The site considered here, on a clan AA aspartic protease from Acidobacteriota, posed a problem of mixed chemistry. Carboxylates, which are costly to strip of water, lay beside exposed hydrophobic side chains, and a 63-residue minibinder had to accommodate both.

Target sequence: MSSWSLAFSERIRYLSEAEGITIEVWLSSDEDTIIPIDAKLDTASTFCVFKPQYAALLGLDLEKGSRERIRTATGSFIAFGHEVTLTVEDLEWPATVYFAADESFPINVVGRVGFIDRPRIGLVDYESLLYLNAYENSLI

Starting binder: GKIKIRIKPGAKKPAQVKIGNKLFAATPKPGVKIEFDGKDVVVLEYDSAEDVKKDFDLEEVKV

Structure prediction before any mutation:
């Protein structure tokens, strides 16, 4: 019998509520502030997508970002990509994230590009734990 | 868990703090000083919103 093991340096205990797996992320740009945002972990999303109000708070000119039409199961929506620094606990990395054009955008999500594809991730949902590897993984 | 406020040196806009599911602009009260010691970001941690209010005036931000 073979087995595999992974090492992690960070652990997040998330609330076991009906709203999905929600974690706190922090976004910053070259501006002078850094903003905490609750975001749902969404392995089915290609992108990290945030409400447009956060772009304004970060001092970003929303429509100067790279425009994308993002497809979903129920349709599509327009969003604008911007380079930010994304921080989760003691980990941080540069990422392109998207801000929806629609001011009524309902839920911030962190998806594959810019979040899931960066750290090593372990999910143990029956304990409400999300494990992350330290930036610059020393075990790889 | 702790309530966190992350502050960059020289910031001219109020820091942002999340308390529960709401976001607040946090302006230091007069006389409050924050030590950076050459760090790019200082992380302040508080046990409660009441403790935050001892150091900061809070104004809800709509998001």
């Amino acid at each position: 019998m073979s087995s595999w093991s992974l090492a992690f340096s960070e652990r997040i205990r998330y609330l076991s509520e009906a709203e999905g797996i929600t974690i706190e992320v922090w976004l910053s740009s070259d501006e002078d502030t850094i903003i905490p945002i609750d975001a749902k972990l969404d392995t089915a999303s290609t992108f990290c997508v945030f409400k447009p109000q956060y772009a304004a708070l970060l001092g970003l000119d929303l429509e100067k970002g790279s425009r994308e039409r993002i497809r979903t199961a129920t349709g599509s929506f327009i969003a604008f990509g911007h380079e930010v620094t994304l921080t989760v606990e003691d980990l941080e990395w540069p990422a392109t994230v998207y801000f929806a054009a629609d001011e009524s955008f309902p839920i911030n999500v962190v998806g594959r590009v810019g979040f899931i594809d960066r750290p090593r991730i372990g999910l143990v949902d029956y304990e409400s734990l999300l494990y992350l590897n330290a930036y610059e993984n020393s075990l790889i | 868990g702790k309530i966190k406020i992350r502050i960059k040196p020289g910031a001219k806009k109020p820091a942002q703090v999340k308390i529960g599911n709401k976001l607040f602009a946090a302006t230091p009260k007069p006389g409050v000083k924050i030590e950076f010691d050459g760090k790019d970001v200082v992380v302040l941690e508080y046990d409660s919103a009441e403790d935050v209010k001892k150091d900061f005036d809070l104004e809800e931000v709509k998001v």

All structures and binding effects were predicted by computation, and none was measured.

The target presented an acidic loop (Asp30, Glu31, Asp32) leading into a largely nonpolar stretch (Ile34 to Ile37), with Asp38, Glu89 and a helix bearing Tyr54 and Leu57 also in the site. All substitutions were in the binder, each mutant being made from the current lead.

## Mutant 1

Q16F replaced a second-strand glutamine that rested on target Ile35. The binder with Q16F was predicted to outbind the starting design and became the current lead. The ring reached target Thr33, Ile35, Pro36 and Leu57, probably burying enough nonpolar surface to outweigh binder Lys18's lost salt bridge to target Glu24.

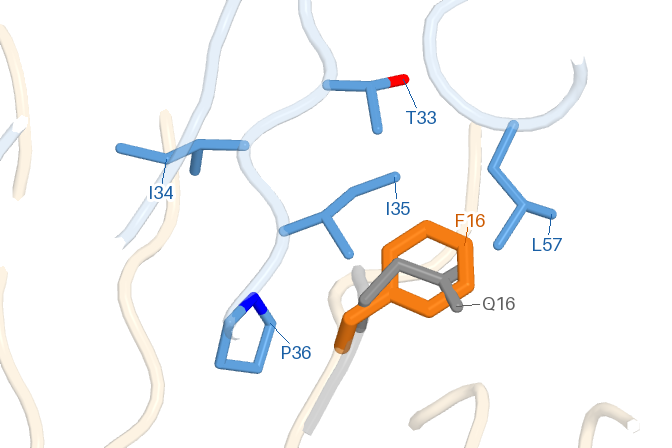
Q16F near target Thr33, Ile35, Pro36 and Leu57, with the old side chain gray, the new one orange and target residues blue. The close-ups each come from a single predicted structure, whose polar contacts are dashed; the discussion ignores those that don't recur across predictions.

## Mutant 2

K4F/K8N/A11Y/K18H replaced lysines 4 and 18, paired with target Glu89 and Asp38, and two residues touching target Asp32. Together they hurt predicted binding. Binder His18 gained hydrogen bonds to target Glu24 and Pro36, but both salt bridges disappeared, a plausible cost on an acidic surface.

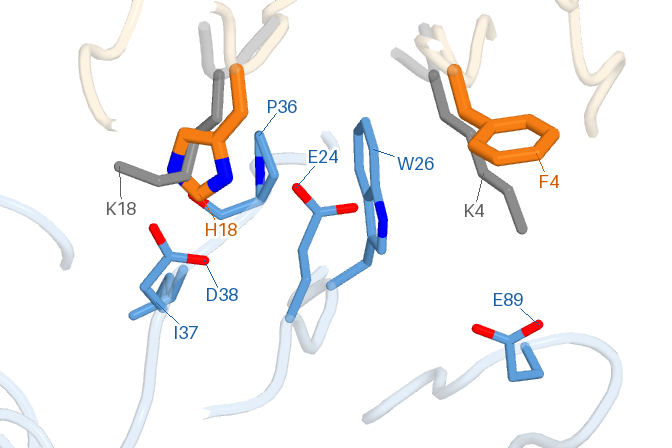
K18H and K4F with target Glu24, Trp26, Asp38 and Glu89.

## Mutant 3

K8Y/K18Q/V63K altered residues contacting, respectively, the target's acidic loop, its Pro36 to Asp38, and its Gln53 and Tyr54. This mutant's modelled hold was essentially unchanged. Binder Tyr8 spread across the loop and hydrogen-bonded to target Ser28, perhaps offsetting the lost Asp38 salt bridge and diminished helix contact.

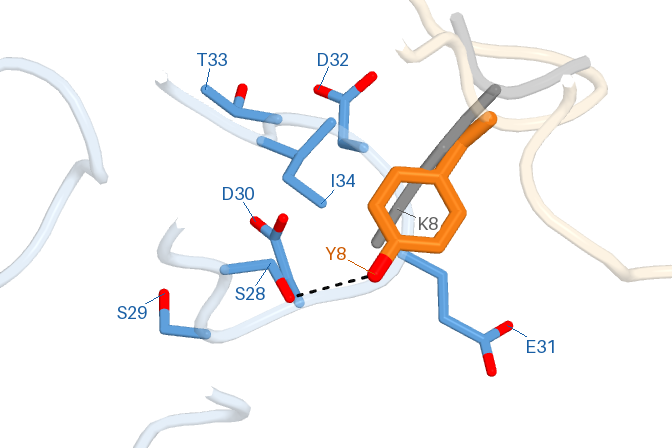
K8Y with target Ser28 to Ile34.

## Mutant 4

K12W/N21F/V63S changed a lysine whose backbone bonded to target Asp32, an asparagine without steady contact, and the valine against target Gln53 and Tyr54. The computed outcome was a greatly destabilized complex. Neither new ring found a lasting partner, and binder Ser63 only grazed Gln53, losses that did not fully explain so large a fall.

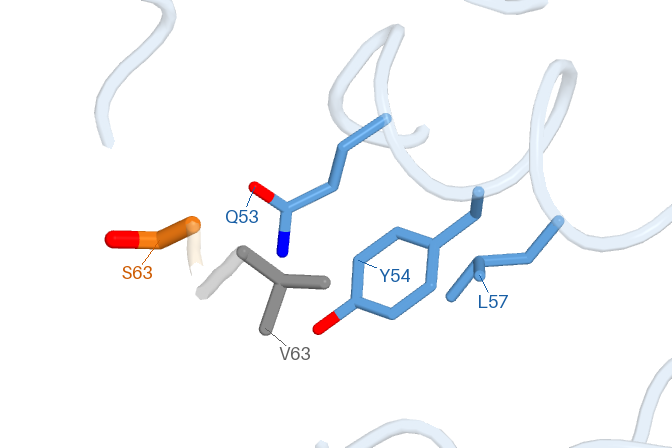
V63S with target Gln53, Tyr54 and Leu57.

## Mutant 5

L23W/V61I/V63K replaced the leucine on target Ile35 and Pro36 and both valines on the target helix. This binder was predicted to fall far short of the current lead. It could not be placed reliably on the target, so crowding by tryptophan remained only a conjecture.

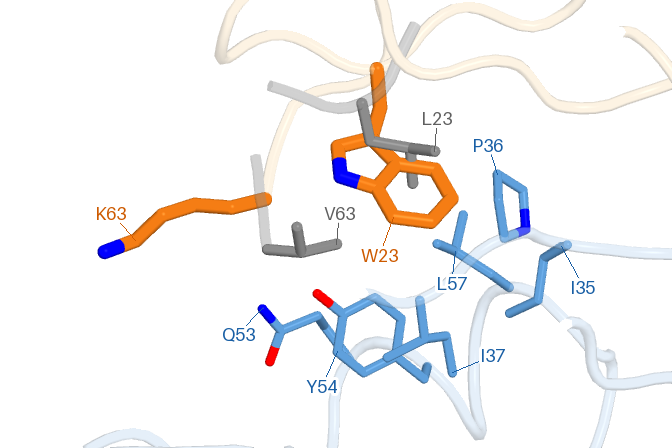
L23W and V63K with target Ile35, Pro36, Gln53 and Tyr54.

## Mutant 6

R6F/G20K/V61M changed an arginine that lay on target Trp26 and Ile34 and bonded to the Glu89 backbone, a glycine near target Asp38, and a valine on target Leu57. The combination harmed modelled binding. The binder shifted pose, placing Phe6 on target Thr33, Ile35 and Pro36, which suggested that the arginine had helped set its orientation.

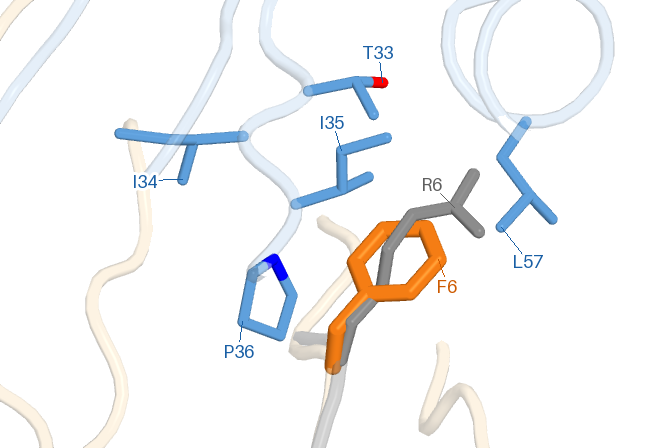
R6F with target Thr33, Ile35 and Pro36, the old binder laid onto the new pose.

## Mutant 7

L23Y alone replaced the third-strand leucine on target Ile35 and Pro36. The predicted hold was much weaker. Tyrosine hydrogen-bonded to target Tyr54 and the Pro36 backbone but left Ile35, while binder Lys18 lost target Ile37. The new polar bonds apparently could not repay a disturbed nonpolar fit.

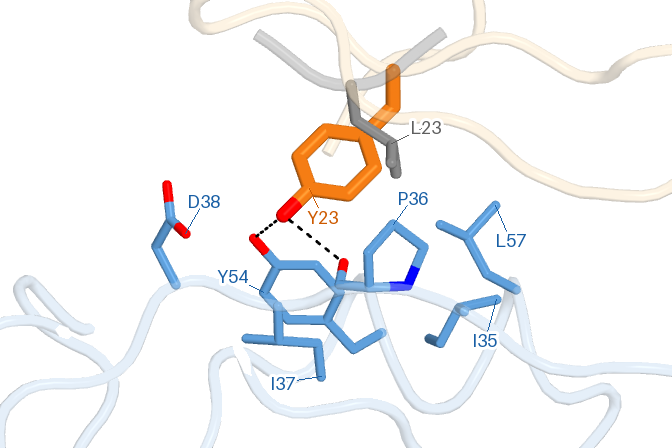
L23Y with target Ile35, Pro36, Ile37 and Tyr54.

## Mutant 8

T27V exchanged a third-strand threonine that had no lasting target partner. The computed stability of the complex stayed about the same. The similarly shaped valine found no partner either.

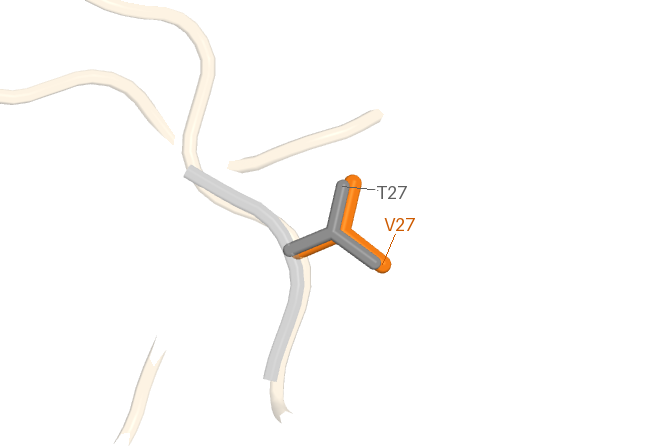
T27V, with no target residue close enough to draw.

## Mutant 9

K4R/K8F/F36H changed the lysine paired with target Glu89, the lysine contacting target Glu31 and Asp32, and a phenylalanine outside the interface. The resulting binder was predicted to outbind the current lead and replaced it. Its Arg4 kept the salt bridge, Phe8 covered target Ser28 and Asp30 through Ile34, and its Lys13 now met Asp32. The ring's broad packing was the likeliest contributor, although it was not tested alone.

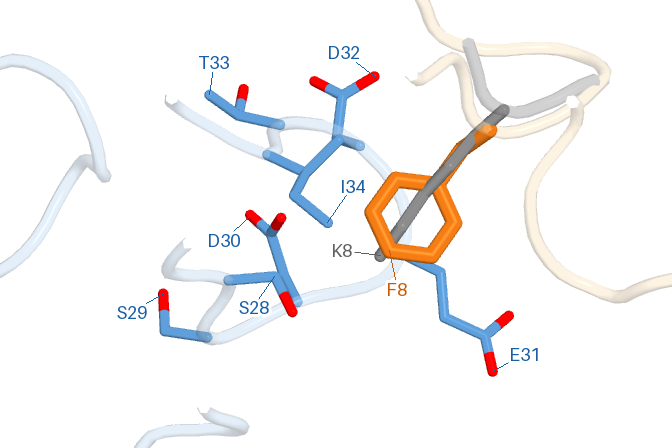
K8F with target Ser28 to Ile34.

## Mutant 10

P9K/T27V/D40K/Y46F altered four residues lacking steady target contacts. The set helped predicted binding and was carried forward whole. Binder Lys40 formed a salt bridge with target Glu31, which binder Lys9 also brushed, while the other two stayed uninvolved. Better charge complementarity with the acidic loop was a reasonable explanation.

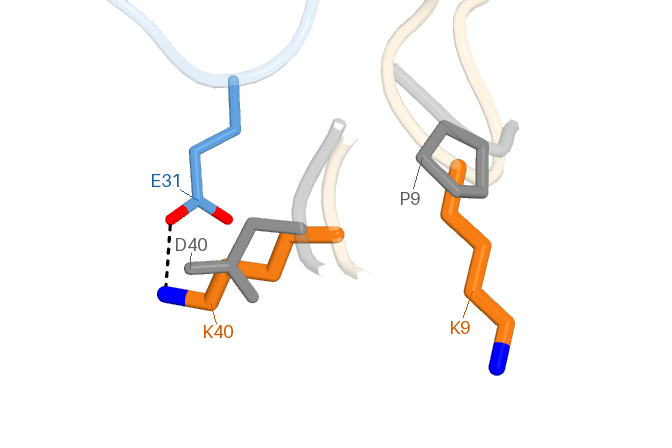
D40K and P9K with target Glu31.

## Mutant 11

K40R exchanged the lysine newly paired with target Glu31. The modelled hold was about the same, and lysine stayed. Arginine bridged to target Glu92 as well, but an additional ion pair may have barely repaid its cost in lost hydration.

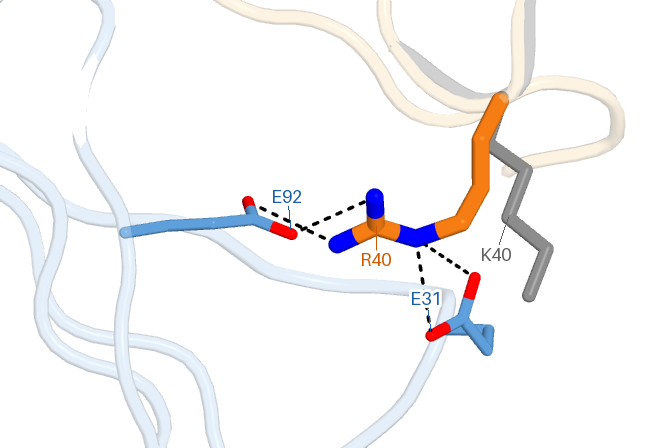
K40R with target Glu31 and Glu92.

## Mutant 12

R4Y/F8M/K12R/K13Q replaced the partner of target Glu89, the ring on the acidic loop, and two lysines whose backbones bonded to target Asp32. The predicted result was a less stable complex. Methionine covered less of the loop, and both backbone bonds vanished along with the salt bridges to target Glu89 and Glu31, so the cost was probably shared.

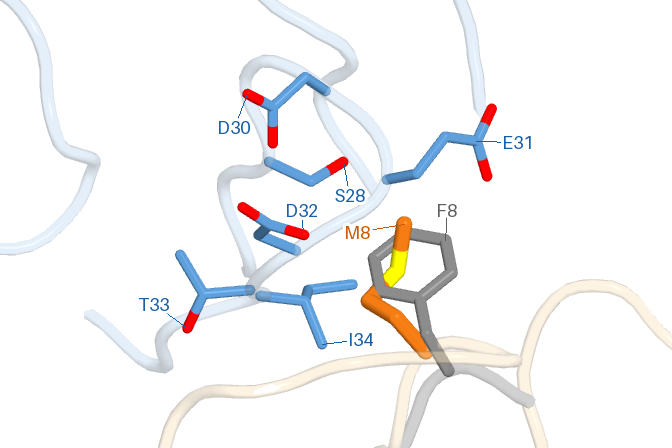
F8M with target Ser28 and Asp30 to Ile34.

## Mutant 13

F8K/K9Q/K13R changed that same ring and the lysines beside target Glu31 and Asp32. This binder underperformed the current lead in the predictions. Its Arg13 paired with Glu31 as its Lys40 lost that bridge, and its Lys8 bonded to the loop backbone but packed less broadly. Positive charge seemed a poor replacement for the ring.

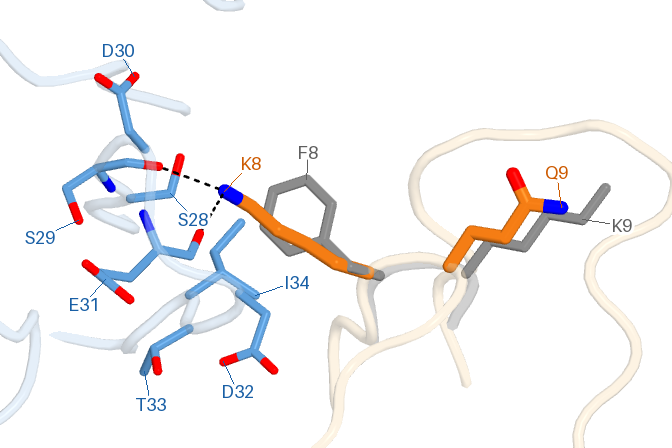
F8K and K9Q with target Ser28 to Ile34.

## Mutant 14

I5L/K18E/L23Y altered an isoleucine grazing target Trp26, the lysine paired with target Asp38, and the leucine on target Ile35 and Pro36. Predicted binding suffered severely. No dependable pose emerged. L23Y had been damaging alone, and a glutamate near Asp38 may have added repulsion.

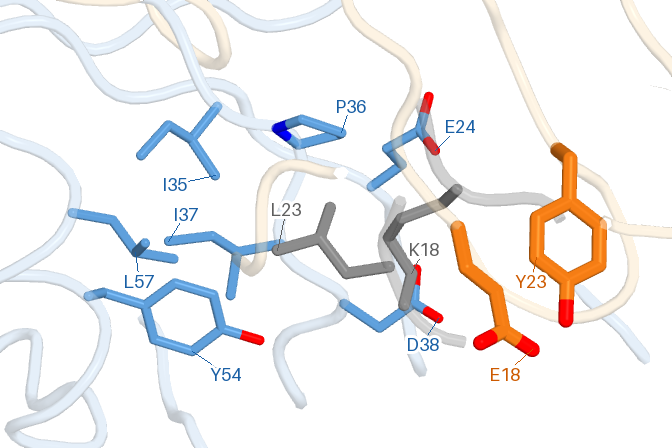
K18E and L23Y laid onto the earlier design's pose, with target Glu24, Ile35, Pro36 and Asp38.

## Mutant 15

R4Y/F8H/A11G replaced the partner of target Glu89, the loop-covering phenylalanine, and an alanine brushing target Asp32. The computed hold was far weaker. The salt bridge was gone and binder His8 touched only Asp32, while glycine may also have loosened the binder's own loop.

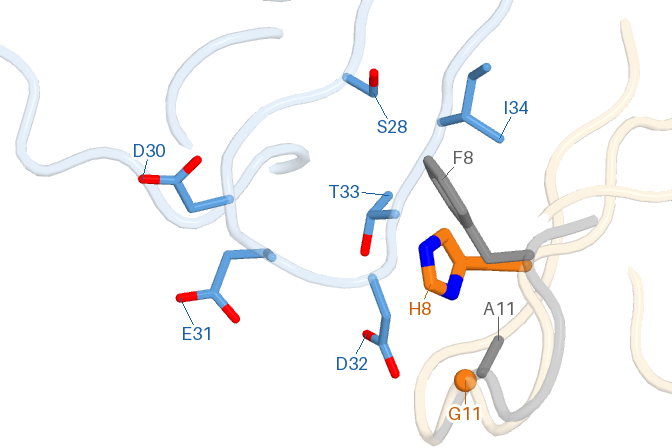
F8H and A11G with target Ser28 and Asp30 to Ile34.

## Mutant 16

K13Y replaced a lysine that lay against target Asp32 and bonded to it through the backbone. The complex's predicted stability was essentially unchanged. Tyrosine made no steady contact, implying that this interaction was dispensable.

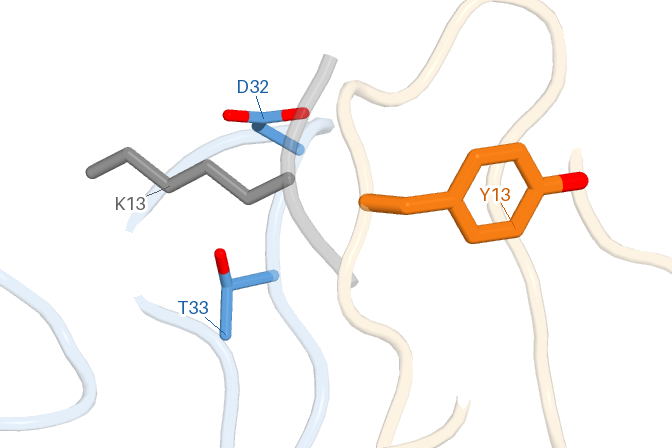
K13Y with target Asp32 and Thr33.

## Mutant 17

V63I enlarged the terminal valine on target Gln53 and Tyr54. The binder was predicted to match the current lead. Isoleucine kept Tyr54 and traded Gln53 for target Lys51, apparently an even exchange.

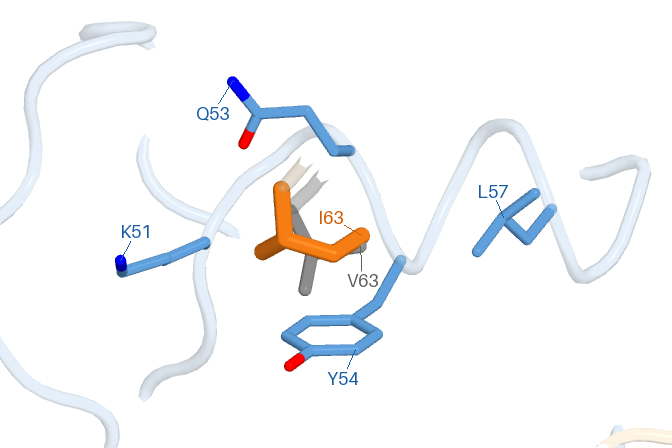
V63I with target Lys51, Gln53 and Tyr54.

## Mutant 18

F8Y/E35D/F46Y/E59K changed the ring on the acidic loop and three residues outside the interface. They made little difference to computed binding and were not retained. Binder Tyr8 kept most of the packing and hydrogen-bonded to target Ser28, suggesting that the ring mattered more than its hydroxyl.

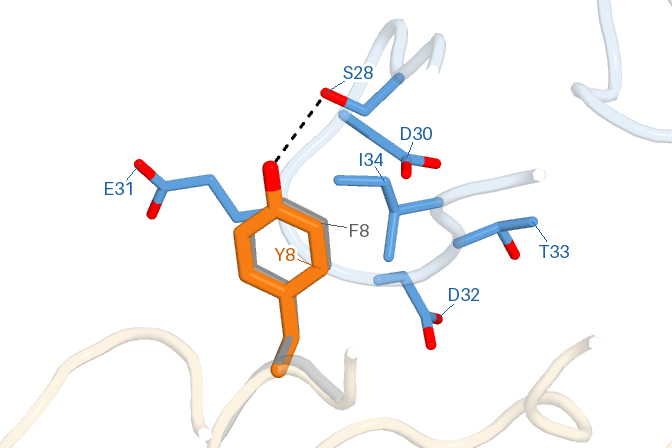
F8Y with target Ser28 and Asp30 to Ile34.

## Mutant 19

R4M/K9F/F16P replaced the partner of target Glu89, the lysine near target Glu31, and the ring on target Thr33, Ile35 and Leu57. The modelled hold weakened sharply. Binder Met4 and Phe9 lacked steady partners, Pro16 missed Leu57, and binder Arg6 lost target Ile34 and Glu89, although binder Lys18 regained target Glu24. Proline, lacking an amide hydrogen, may also have distorted its strand.

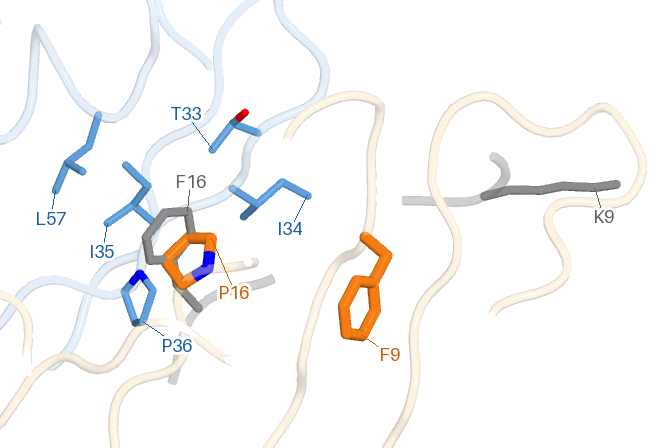
F16P and K9F with target Thr33, Ile35 and Leu57.

## What the site favored

Mutant 10 was the best design overall, carrying K4R/K8F/P9K/Q16F/T27V/F36H/D40K/Y46F. It was predicted to bind far better than the start, with a confidently modelled interface.

Final binder: GKIRIRIFKGAKKPAFVKIGNKLFAAVPKPGVKIEHDGKKVVVLEFDSAEDVKKDFDLEEVKV

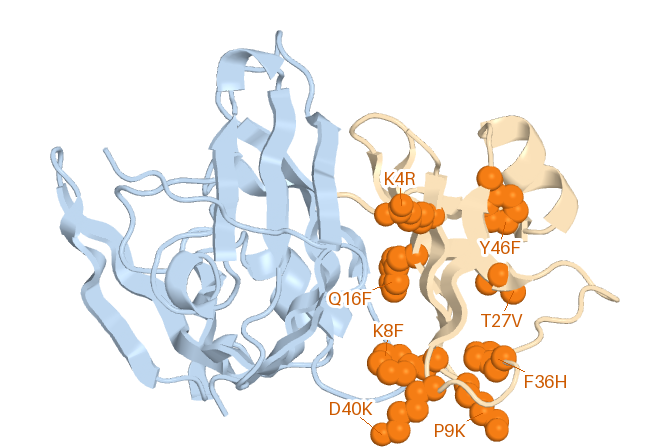
The final complex, with the target pale blue, the binder pale orange and side chains differing from the start as orange spheres.

The predictions favored nonpolar packing bordered by positive charge. On the binder, Phe16, the only substitution to help on its own, spanned target Ile35 and Leu57, while phenylalanine or tyrosine at position 8 covered the acidic loop. Binder Leu23 suited target Ile35 and Pro36, and branched aliphatic residues at 61 and 63 met the target helix. Cations at binder positions 4, 18 and 40 paired with target Glu89, Asp38 and Glu31, and binder Arg6 lay across target Trp26 and Ile34.

The predictions disfavored tyrosine at binder position 23. Less certainly, because these substitutions came in groups, they also disfavored tryptophan there, proline at 16, an acid at 18, loss of the cation at 4 or 6, and histidine, methionine or lysine in place of Phe8. Extra hydrogen bonds or salt bridges did not by themselves ensure better predicted binding.